Student: The target is the flagellar secretion chaperone FliS from Alphaproteobacteria: MNNDFNINLYKKSQQSSNSVKTPHEIVRFLMENLLKSMKNIHNCINLVDESLEEAEVQKKMSKKELAAFKSKNASKALTIIYSLQVSLDFDKTPEISRNLFQLYEFCRIQIINSLLKKTKTGLIKAIEALKEILEGWLNISPGKTQSV

The starting minibinder is: MKTLEEAAEEFEEELEEIDEKGLSESGKKLLAFARAVLKRLKAFAESIDDDDDDEEDDELTEALIPVLISFRESLIARLKQ

Modelled complex:
Amino acid sequence: MNNDFNINLYKKSQQSSNSVKTPHEIVRFLMENLLKSMKNIHNCINLVDESLEEAEVQKKMSKKELAAFKSKNASKALTIIYSLQVSLDFDKTPEISRNLFQLYEFCRIQIINSLLKKTKTGLIKAIEALKEILEGWLNISPGKTQSV
Amino acid sequence: MKTLEEAAEEFEEELEEIDEKGLSESGKKLLAFARAVLKRLKAFAESIDDDDDDEEDDELTEALIPVLISFRESLIARLKQ
Repeated sequence: MNNDFNINLYKKSQQSSNSVKTPHEIVRFLMENLLKSMKNIHNCINLVDESLEEAEVQKKMSKKELAAFKSKNASKALTIIYSLQVSLDFDKTPEISRNLFQLYEFCRIQIINSLLKKTKTGLIKAIEALKEILEGWLNISPGKTQSV
Repeated sequence: MKTLEEAAEEFEEELEEIDEKGLSESGKKLLAFARAVLKRLKAFAESIDDDDDDEEDDELTEALIPVLISFRESLIARLKQ
């Protein structure tokens, strides 16, 4: 139906002969890493407060080490968000690009809020929204680069 | 092969050549956003140089390079028309 969706939504990255990833794979990889970083931030908030099931992973981390891990994941997430935003092609798909830009803005704001307020409510919503976008991205990608 | 920091510095140098006074208001906002993006990417590249052997950071950095190069090309073309 929207065969141009994959290619037109994000600008074409440099054509890869030595690049590990195609443009679609780059976006998928960025979204997956953003999700991972946001989940790590969310889990750090829980583990500082009360989590029992993840205590084994975090048993050896002090409060300062957990804060540093959270900060590193936030830095990675913010970097990825900017990269996804700059990849959007507003000329070819302006309405979809604006909507995704705003979703990524929501993610960025919730990451910052989670760092400042030690709350995870908005961050959870951002994670769930991004999961749905990634699922849609994966469902569109197979075999679409050669469709006529 | 360029590193992420090298690609960001090259882009930043090209942005410094742009006459900001000649830009529309939307062009000025885009230029400001690009500078914020570059500052973030350079800070990230510096942080992972200090880091352990996290292979995910290396793979992420490799993925970010073509994104940055593509952004540079489209942004410069748009600002210079």

Tutor: All the structures and binding outcomes here are computational estimates, and none has been measured.

Student: Would Phe33Tyr + Arg40Gln + Phe44Tyr be preferred over the starting binder?

Tutor: Yes, it is predicted to bind far better and becomes the baseline. All three swaps lie on the binder's second helix. Tyr33 keeps the old ring's contacts with target Tyr82, Val86 and Phe101 and adds a hydrogen bond to Gln85. Gln40, like the arginine, lies against target Leu78, Thr79 and Tyr82, but its amide also hydrogen-bonds to Thr79 and the Ser75 backbone. Tyr44 stays against target Lys76 and Thr79. The added hydrogen bonds plausibly help, though no swap can take sole credit.

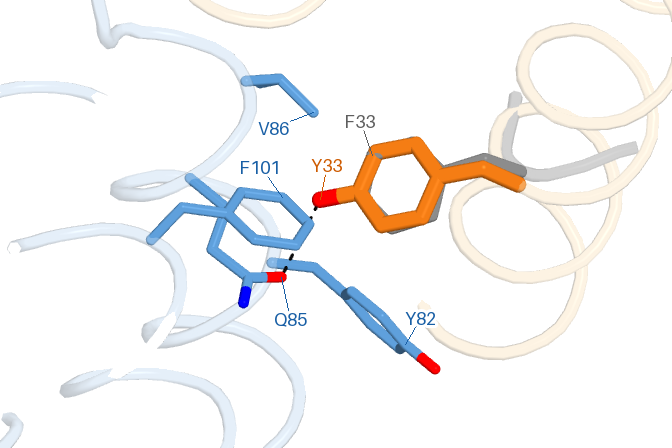
Phe33Tyr beside target Tyr82, Gln85, Val86 and Phe101, with the old side chain gray, the new one orange and target residues blue. The close-ups each come from a single predicted structure, whose polar contacts are dashed; the text goes by what most predictions agree on, which may be fewer bonds.

Student: Is Gln40Ala + Ser47Tyr + Phe71Leu something I'd regret ordering?

Tutor: Probably; predicted binding gets far worse, and no reliable complex emerges. Alanine cannot make Gln40's hydrogen bonds, tyrosine adds bulk where Ser47 grazes target Ser75, and leucine replaces the third-helix ring that meets target Val86. Any of these could be responsible.

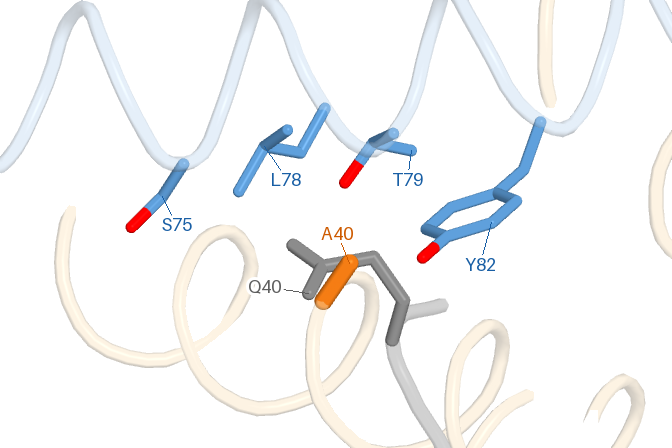
Gln40Ala with target Ser75, Leu78, Thr79 and Tyr82.

Student: Does Asp57Asn + Phe71His raise, lower or preserve binding?

Tutor: It lowers predicted binding sharply, again with no trustworthy placement. On the third helix, asparagine lacks the charge behind Asp57's salt bridge to target Lys76, and histidine is a more polar partner for target Val86. Both seem plausible costs.

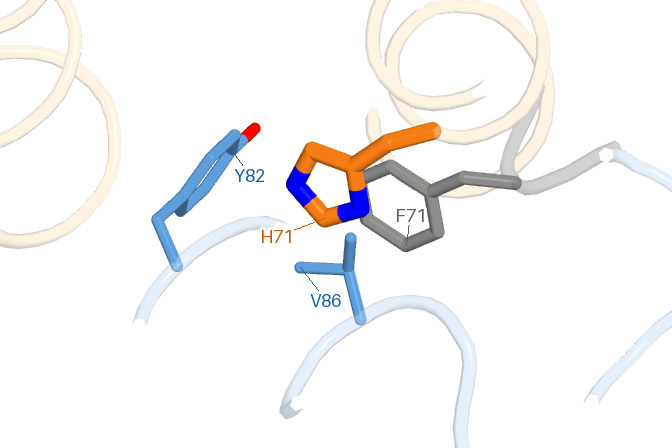
Phe71His with target Tyr82 and Val86.

Student: Is Ala36Met + Gln40Asn + Tyr44Trp an improvement or a regression?

Tutor: A regression, as modelled. Met36 makes fuller contact with target Tyr82, and Trp44 extends to target Ser75. The shorter Asn40 keeps the hydrogen bond to target Thr79 but loses the one to Ser75, along with the Leu78 contact. That suggests glutamine's reach matters.

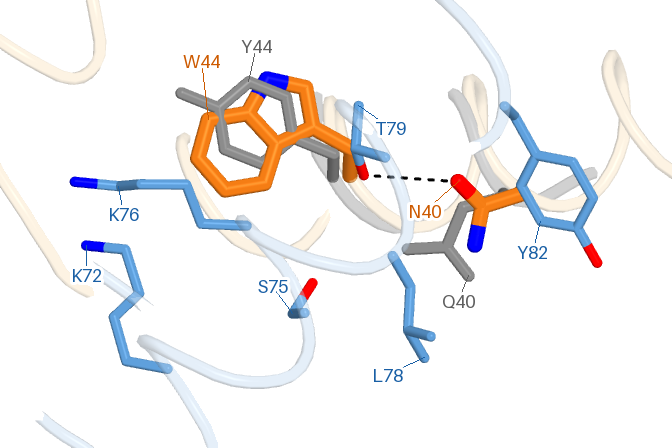
Gln40Asn + Tyr44Trp with target Lys72, Ser75, Lys76, Leu78, Thr79 and Tyr82.

Student: Would Met1Thr + Tyr33Val + Arg78Asn be preferred over the baseline?

Tutor: No, the baseline is expected to bind far better. Binder position 1 stays off the interface. Val33 only brushes target Val86, apparently too small to cover the patch the ring spans. On the third helix, Asn78 gives up the salt bridge to target Asp91. Binder Val37 also loses target Val86, and binder Ser74 its hydrogen bond to target Lys11.

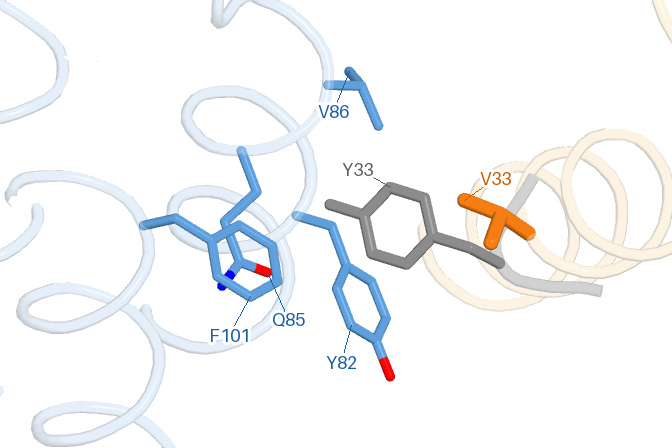
Tyr33Val with target Tyr82, Gln85, Val86 and Phe101.

Student: Would I regret ordering Tyr44Arg + Glu59Ala + Glu73Tyr?

Tutor: Probably; computed binding gets much worse. Arg44 keeps target Thr79 but loses Lys76, whose positive charge may repel it. On the third helix, Ala59 still touches target Phe29 but forfeits the salt bridge to Lys21. Binder position 73 has no lasting contact either way.

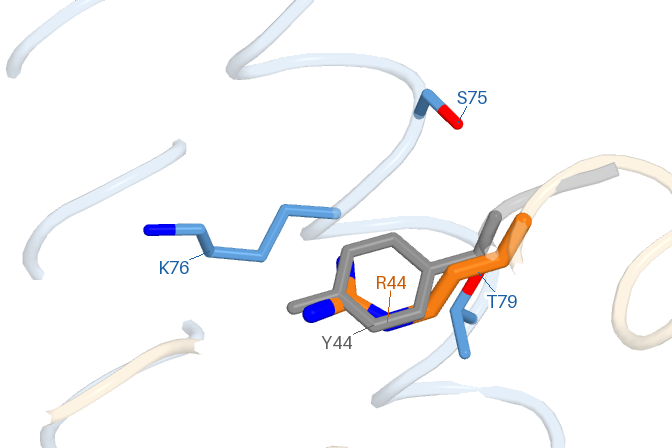
Tyr44Arg with target Ser75, Lys76 and Thr79.

Student: What does Tyr33Phe + Ala36Val do to binding?

Tutor: It preserves it, by prediction, and the baseline stays. Phe33 loses target Gln85 but keeps Tyr82, Val86 and Phe101, while Val36 rests more fully against target Tyr82. The ring at 33 seems more important than its hydroxyl, although Val36 could be masking a loss.

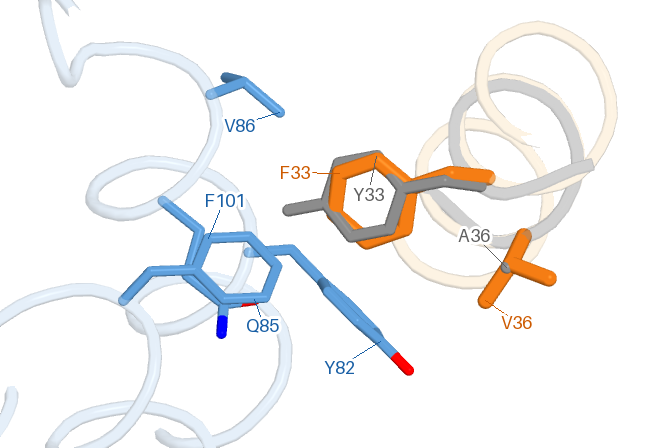
Tyr33Phe + Ala36Val with target Tyr82, Gln85, Val86 and Phe101.

Student: Is Leu60Phe + Phe71Trp + Glu73Ile an improvement or a regression?

Tutor: Neither; it is modelled on par, so the baseline holds. On the third helix, Phe60 adds target Leu30 to leucine's partners Phe29, Lys76 and Ile80. Trp71 keeps target Val86, and Ile73 has no partner. Binder Tyr44 gains target Ser75, but binder Asp57 and Val67 lose target Lys76 and Ser83, respectively. The gains and losses may cancel.

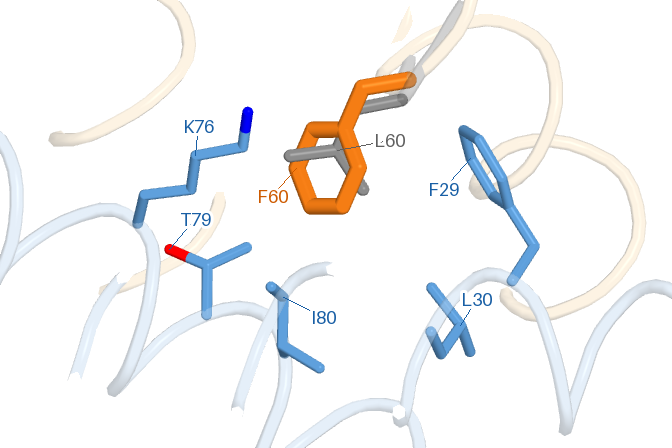
Leu60Phe with target Phe29, Leu30, Lys76, Thr79 and Ile80.

Student: Would Gln40Phe + Glu62Tyr + Val67Thr engage the target better?

Tutor: No, the prediction strongly favors the baseline and finds no convincing arrangement for this design. Phenylalanine cannot replace Gln40's hydrogen bonds and may crowd that site. Threonine makes the contact with target Ser83 more polar, while binder Glu62 has no regular contact to lose. Position 40 is a reasonable suspect, but it is not isolated.

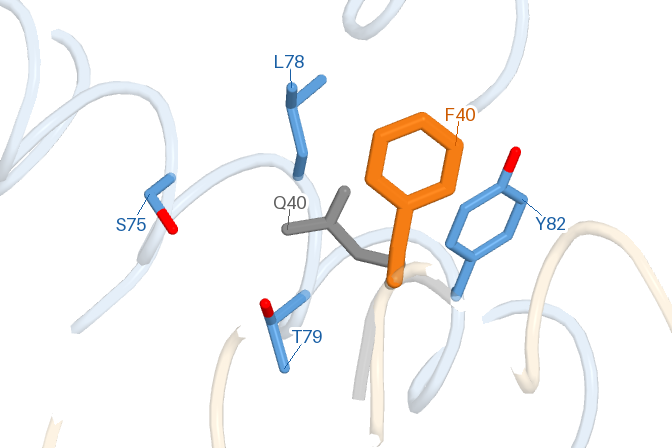
Gln40Phe laid onto the baseline's pose, with target Ser75, Leu78, Thr79 and Tyr82.

Student: Is Glu59Phe + Leu60Gln + Phe71Tyr an order I'd regret?

Tutor: Probably; expected binding falls steeply, with no dependable docking. Phe59 cannot form the salt bridge to target Lys21, and Gln60 brings a polar amide to the greasy Phe29 and Ile80 of the target. These look more disruptive than adding a hydroxyl to the ring beside target Val86.

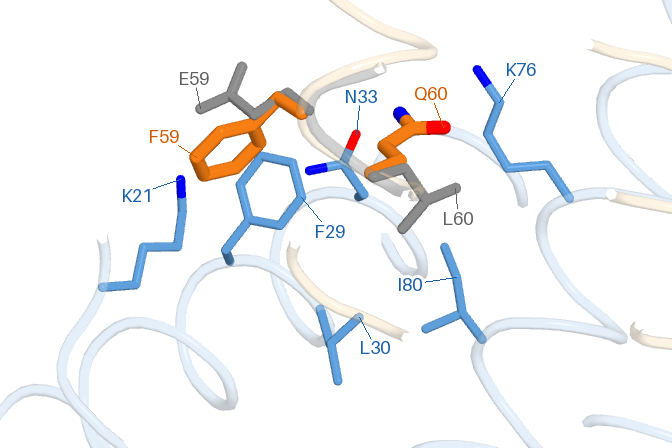
Leu60Gln + Glu59Phe laid onto the baseline's pose, with target Lys21, Phe29, Leu30, Asn33, Lys76 and Ile80.

Student: Does Gln40Arg + Tyr44Phe + Pro66Lys raise, lower or preserve binding?

Tutor: It lowers it greatly in the model. Arg40 retains only target Tyr82, without glutamine's hydrogen bonds, and binder Tyr33 loses target Phe101. Phe44 keeps tyrosine's contacts and adds target Ser75. On the third helix, Lys66 meets target Ile26 and hydrogen-bonds to Ser19, evidently without compensating. This again points toward Gln40.

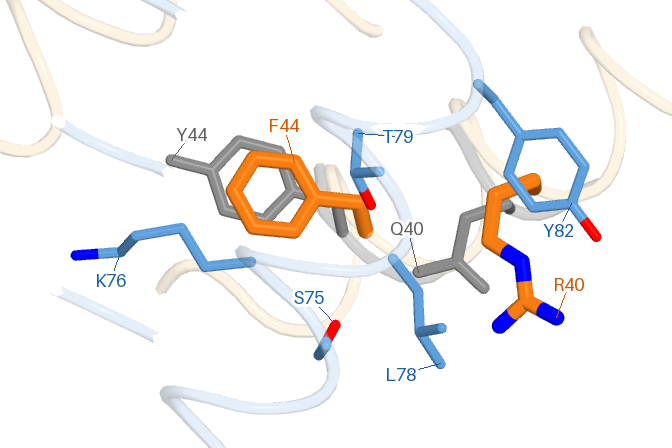
Gln40Arg + Tyr44Phe with target Ser75, Lys76, Leu78, Thr79 and Tyr82.

Student: Is Ala63Met + Phe71His + Glu73Arg a step forward or back?

Tutor: A large predicted regression. On the third helix, Met63 reaches beyond target Phe29 to Lys21 and Ile26, His71 hydrogen-bonds to target Tyr82, and Arg73 stays unengaged. Binder residues 44, 47 and 56 gain contacts too. But binder Tyr33 loses target Val86 and Phe101, and binder Val37 loses Val86. The new contacts may come at the expense of that hydrophobic cluster.

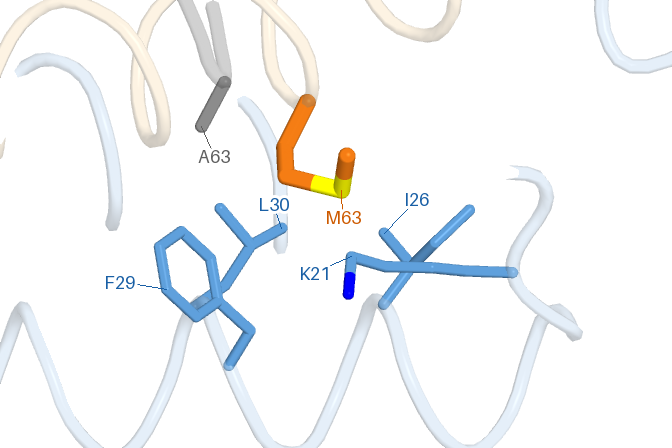
Ala63Met with target Lys21, Ile26, Phe29 and Leu30.

Student: Would Met1Trp + Arg78Ile be preferred over the baseline?

Tutor: No, the baseline is computed to bind better. Binder position 1 remains away from the target, while Ile78 loses the salt bridge to target Asp91. That charge pair is the likelier cause, consistent with the Arg78Asn design.

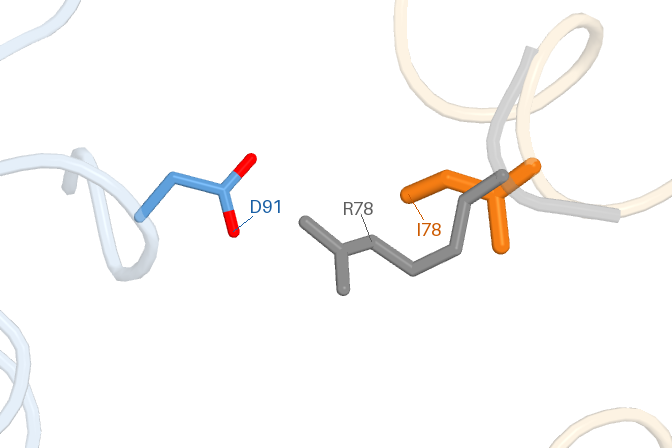
Arg78Ile with target Asp91.

Student: Would I regret ordering Ala36Glu + Ser47Met?

Tutor: No, it improves predicted binding and becomes the baseline. Glu36, like alanine, only skims target Tyr82. Further along the second helix, Met47 lies against target Lys72 and Ser75, where serine hardly reaches. Its flexible, nonpolar chain suits lysine's hydrocarbon stem and offers the more visible explanation, though Glu36 may contribute.

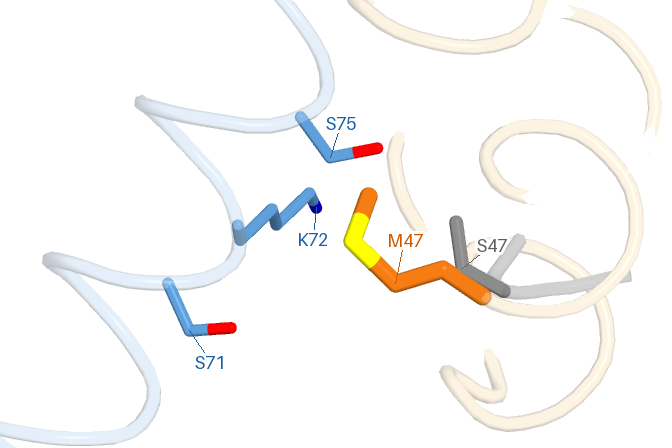
Ser47Met with target Ser71, Lys72 and Ser75.

Student: How does Met47Trp + Asp54Tyr + Phe71Tyr affect binding?

Tutor: The model has it preserved, so the baseline stays. Trp47 keeps target Lys72 and trades Ser75 for Ala68 and Ser71. In the binder's loop, Tyr54 loses the salt bridge to target Lys72. Tyr71 keeps target Val86, though binder Val37 loses it. Larger rings seem tolerated at 47 and 71, without a net benefit here.

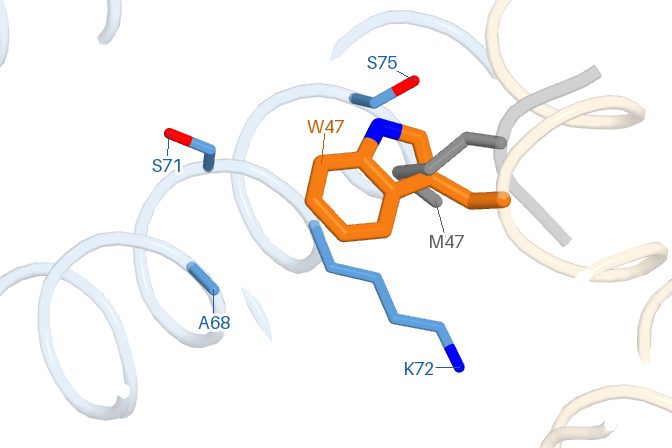
Met47Trp with target Ala68, Ser71, Lys72 and Ser75.

Student: Is Leu64Asn + Arg78His an improvement or a regression?

Tutor: A severe regression, by prediction. Leu64, on the third helix, lightly touches target Leu30, Thr79 and Ser83. Asn64 hydrogen-bonds to that serine but removes hydrophobic bulk that may support the binder's own core. His78 also loses the salt bridge to target Asp91.

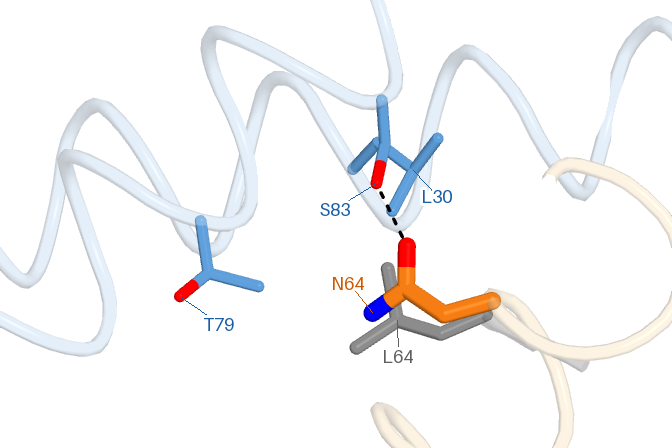
Leu64Asn with target Leu30, Thr79 and Ser83.

Student: Would Leu41Pro + Ala43Gly be preferred for engaging the target?

Tutor: No, the baseline is modelled to bind far better. Pro41 still touches target Thr79, and Gly43 just reaches target Ser75, but both residues tend to destabilize helices. Despite gains at binder positions 44 and 64, Gln40 loses its hydrogen bond to target Ser75, Tyr33 its contact with target Phe101, and Ser74 its bond to target Lys11. A distorted second helix could explain this.

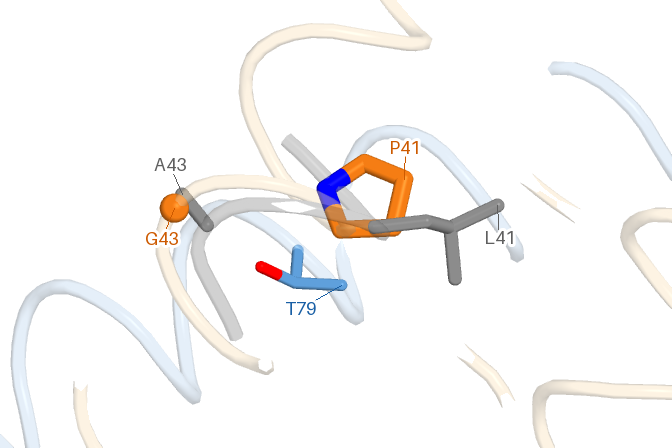
Leu41Pro + Ala43Gly with target Thr79.

Student: Is Leu41His + Pro66Ile + Ile69Glu something I'd regret ordering?

Tutor: No, computed binding improves, and this becomes the baseline. His41 keeps target Thr79, Ile66 brushes target Ile26 instead of Gln14 and Ser16, and Glu69 stays off the interface. Binder Tyr44, Met47 and Leu60 gain target Ser75, Ser71 and Asn33, respectively, while binder Asp54 and Ser74 lose their polar links. The swapped residues' contacts explain little; removing proline may steady the third helix.

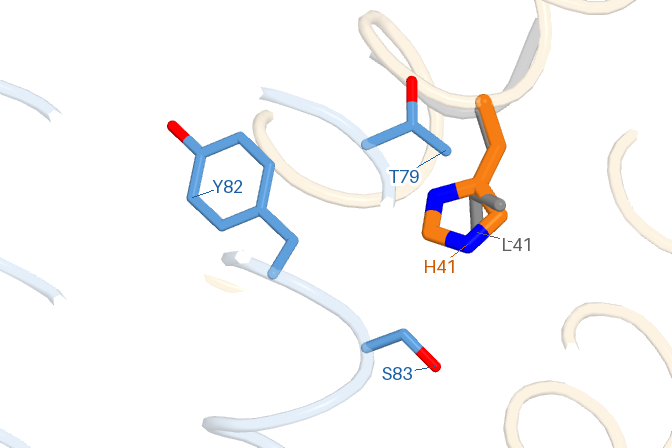
Leu41His with target Thr79, Tyr82 and Ser83.

Student: Does Val37Phe + Asp54Asn + Leu60Ile raise, lower or preserve binding?

Tutor: It preserves predicted binding, leaving the baseline in place. Phe37 adds target Val86 to Tyr82, and Asn54 grazes target Lys72. Ile60 keeps target Phe29, Asn33 and Lys76 but loses Ile80. Binder residues 36 and 63 gain contacts, while binder Glu59 loses its salt bridge to target Lys21. These changes may offset one another.

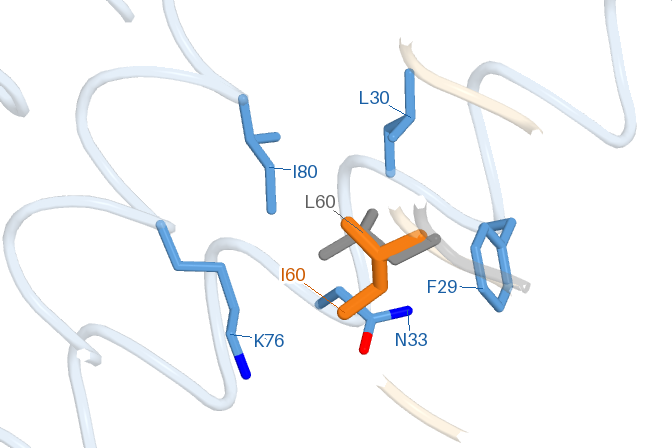
Leu60Ile with target Phe29, Leu30, Asn33, Lys76 and Ile80.

Student: Which design is best overall?

Tutor: The one carrying Phe33Tyr + Ala36Glu + Arg40Gln + Leu41His + Phe44Tyr + Ser47Met + Pro66Ile + Ile69Glu. It has a confidently modelled interface and is predicted to bind far better than the start.

Its sequence is: MKTLEEAAEEFEEELEEIDEKGLSESGKKLLAYAREVLKQHKAYAEMIDDDDDDEEDDELTEALIIVLESFRESLIARLKQ

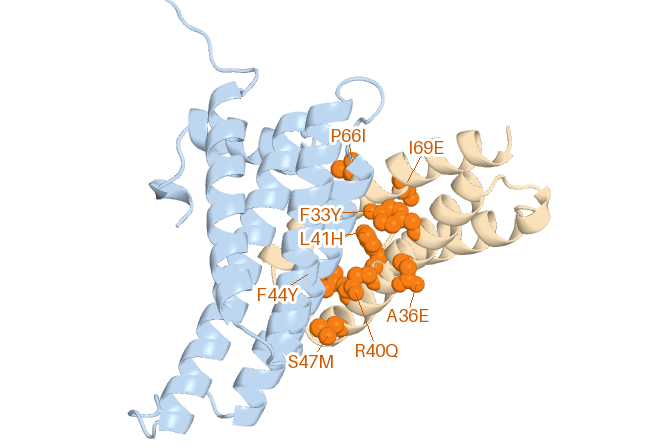
The whole final complex, with the target pale blue, the binder pale orange and side chains that differ from the start as orange spheres.

Student: What does this target want from a binder?

Tutor: On the binder's second helix, the predictions favor an aromatic ring at 33 against target Tyr82, Val86 and Phe101, and glutamine at 40 hydrogen-bonding to target Ser75 and Thr79. They also favor a ring at 44 over target Lys76 and Thr79, and a sizeable nonpolar side chain at 47 along target Lys72.

On the third helix, they favor hydrophobic residues at 60 and 64 near target Ile80, and phenylalanine, tyrosine or tryptophan at 71 against target Val86. Acidic binder residues at 51, 56, 57 and 59 pair with target Lys72, Lys36, Lys76 and Lys21. Binder Arg78 looks worth keeping, since every design replacing it fares worse, although its salt bridge is not evident in the final model.

Because the swaps come in groups, each preference is an inference. The predictions argue against replacing Gln40, shrinking the ring at 33, putting arginine at 44, making 60 or 64 polar, using histidine at 71, or introducing proline and glycine into the second helix.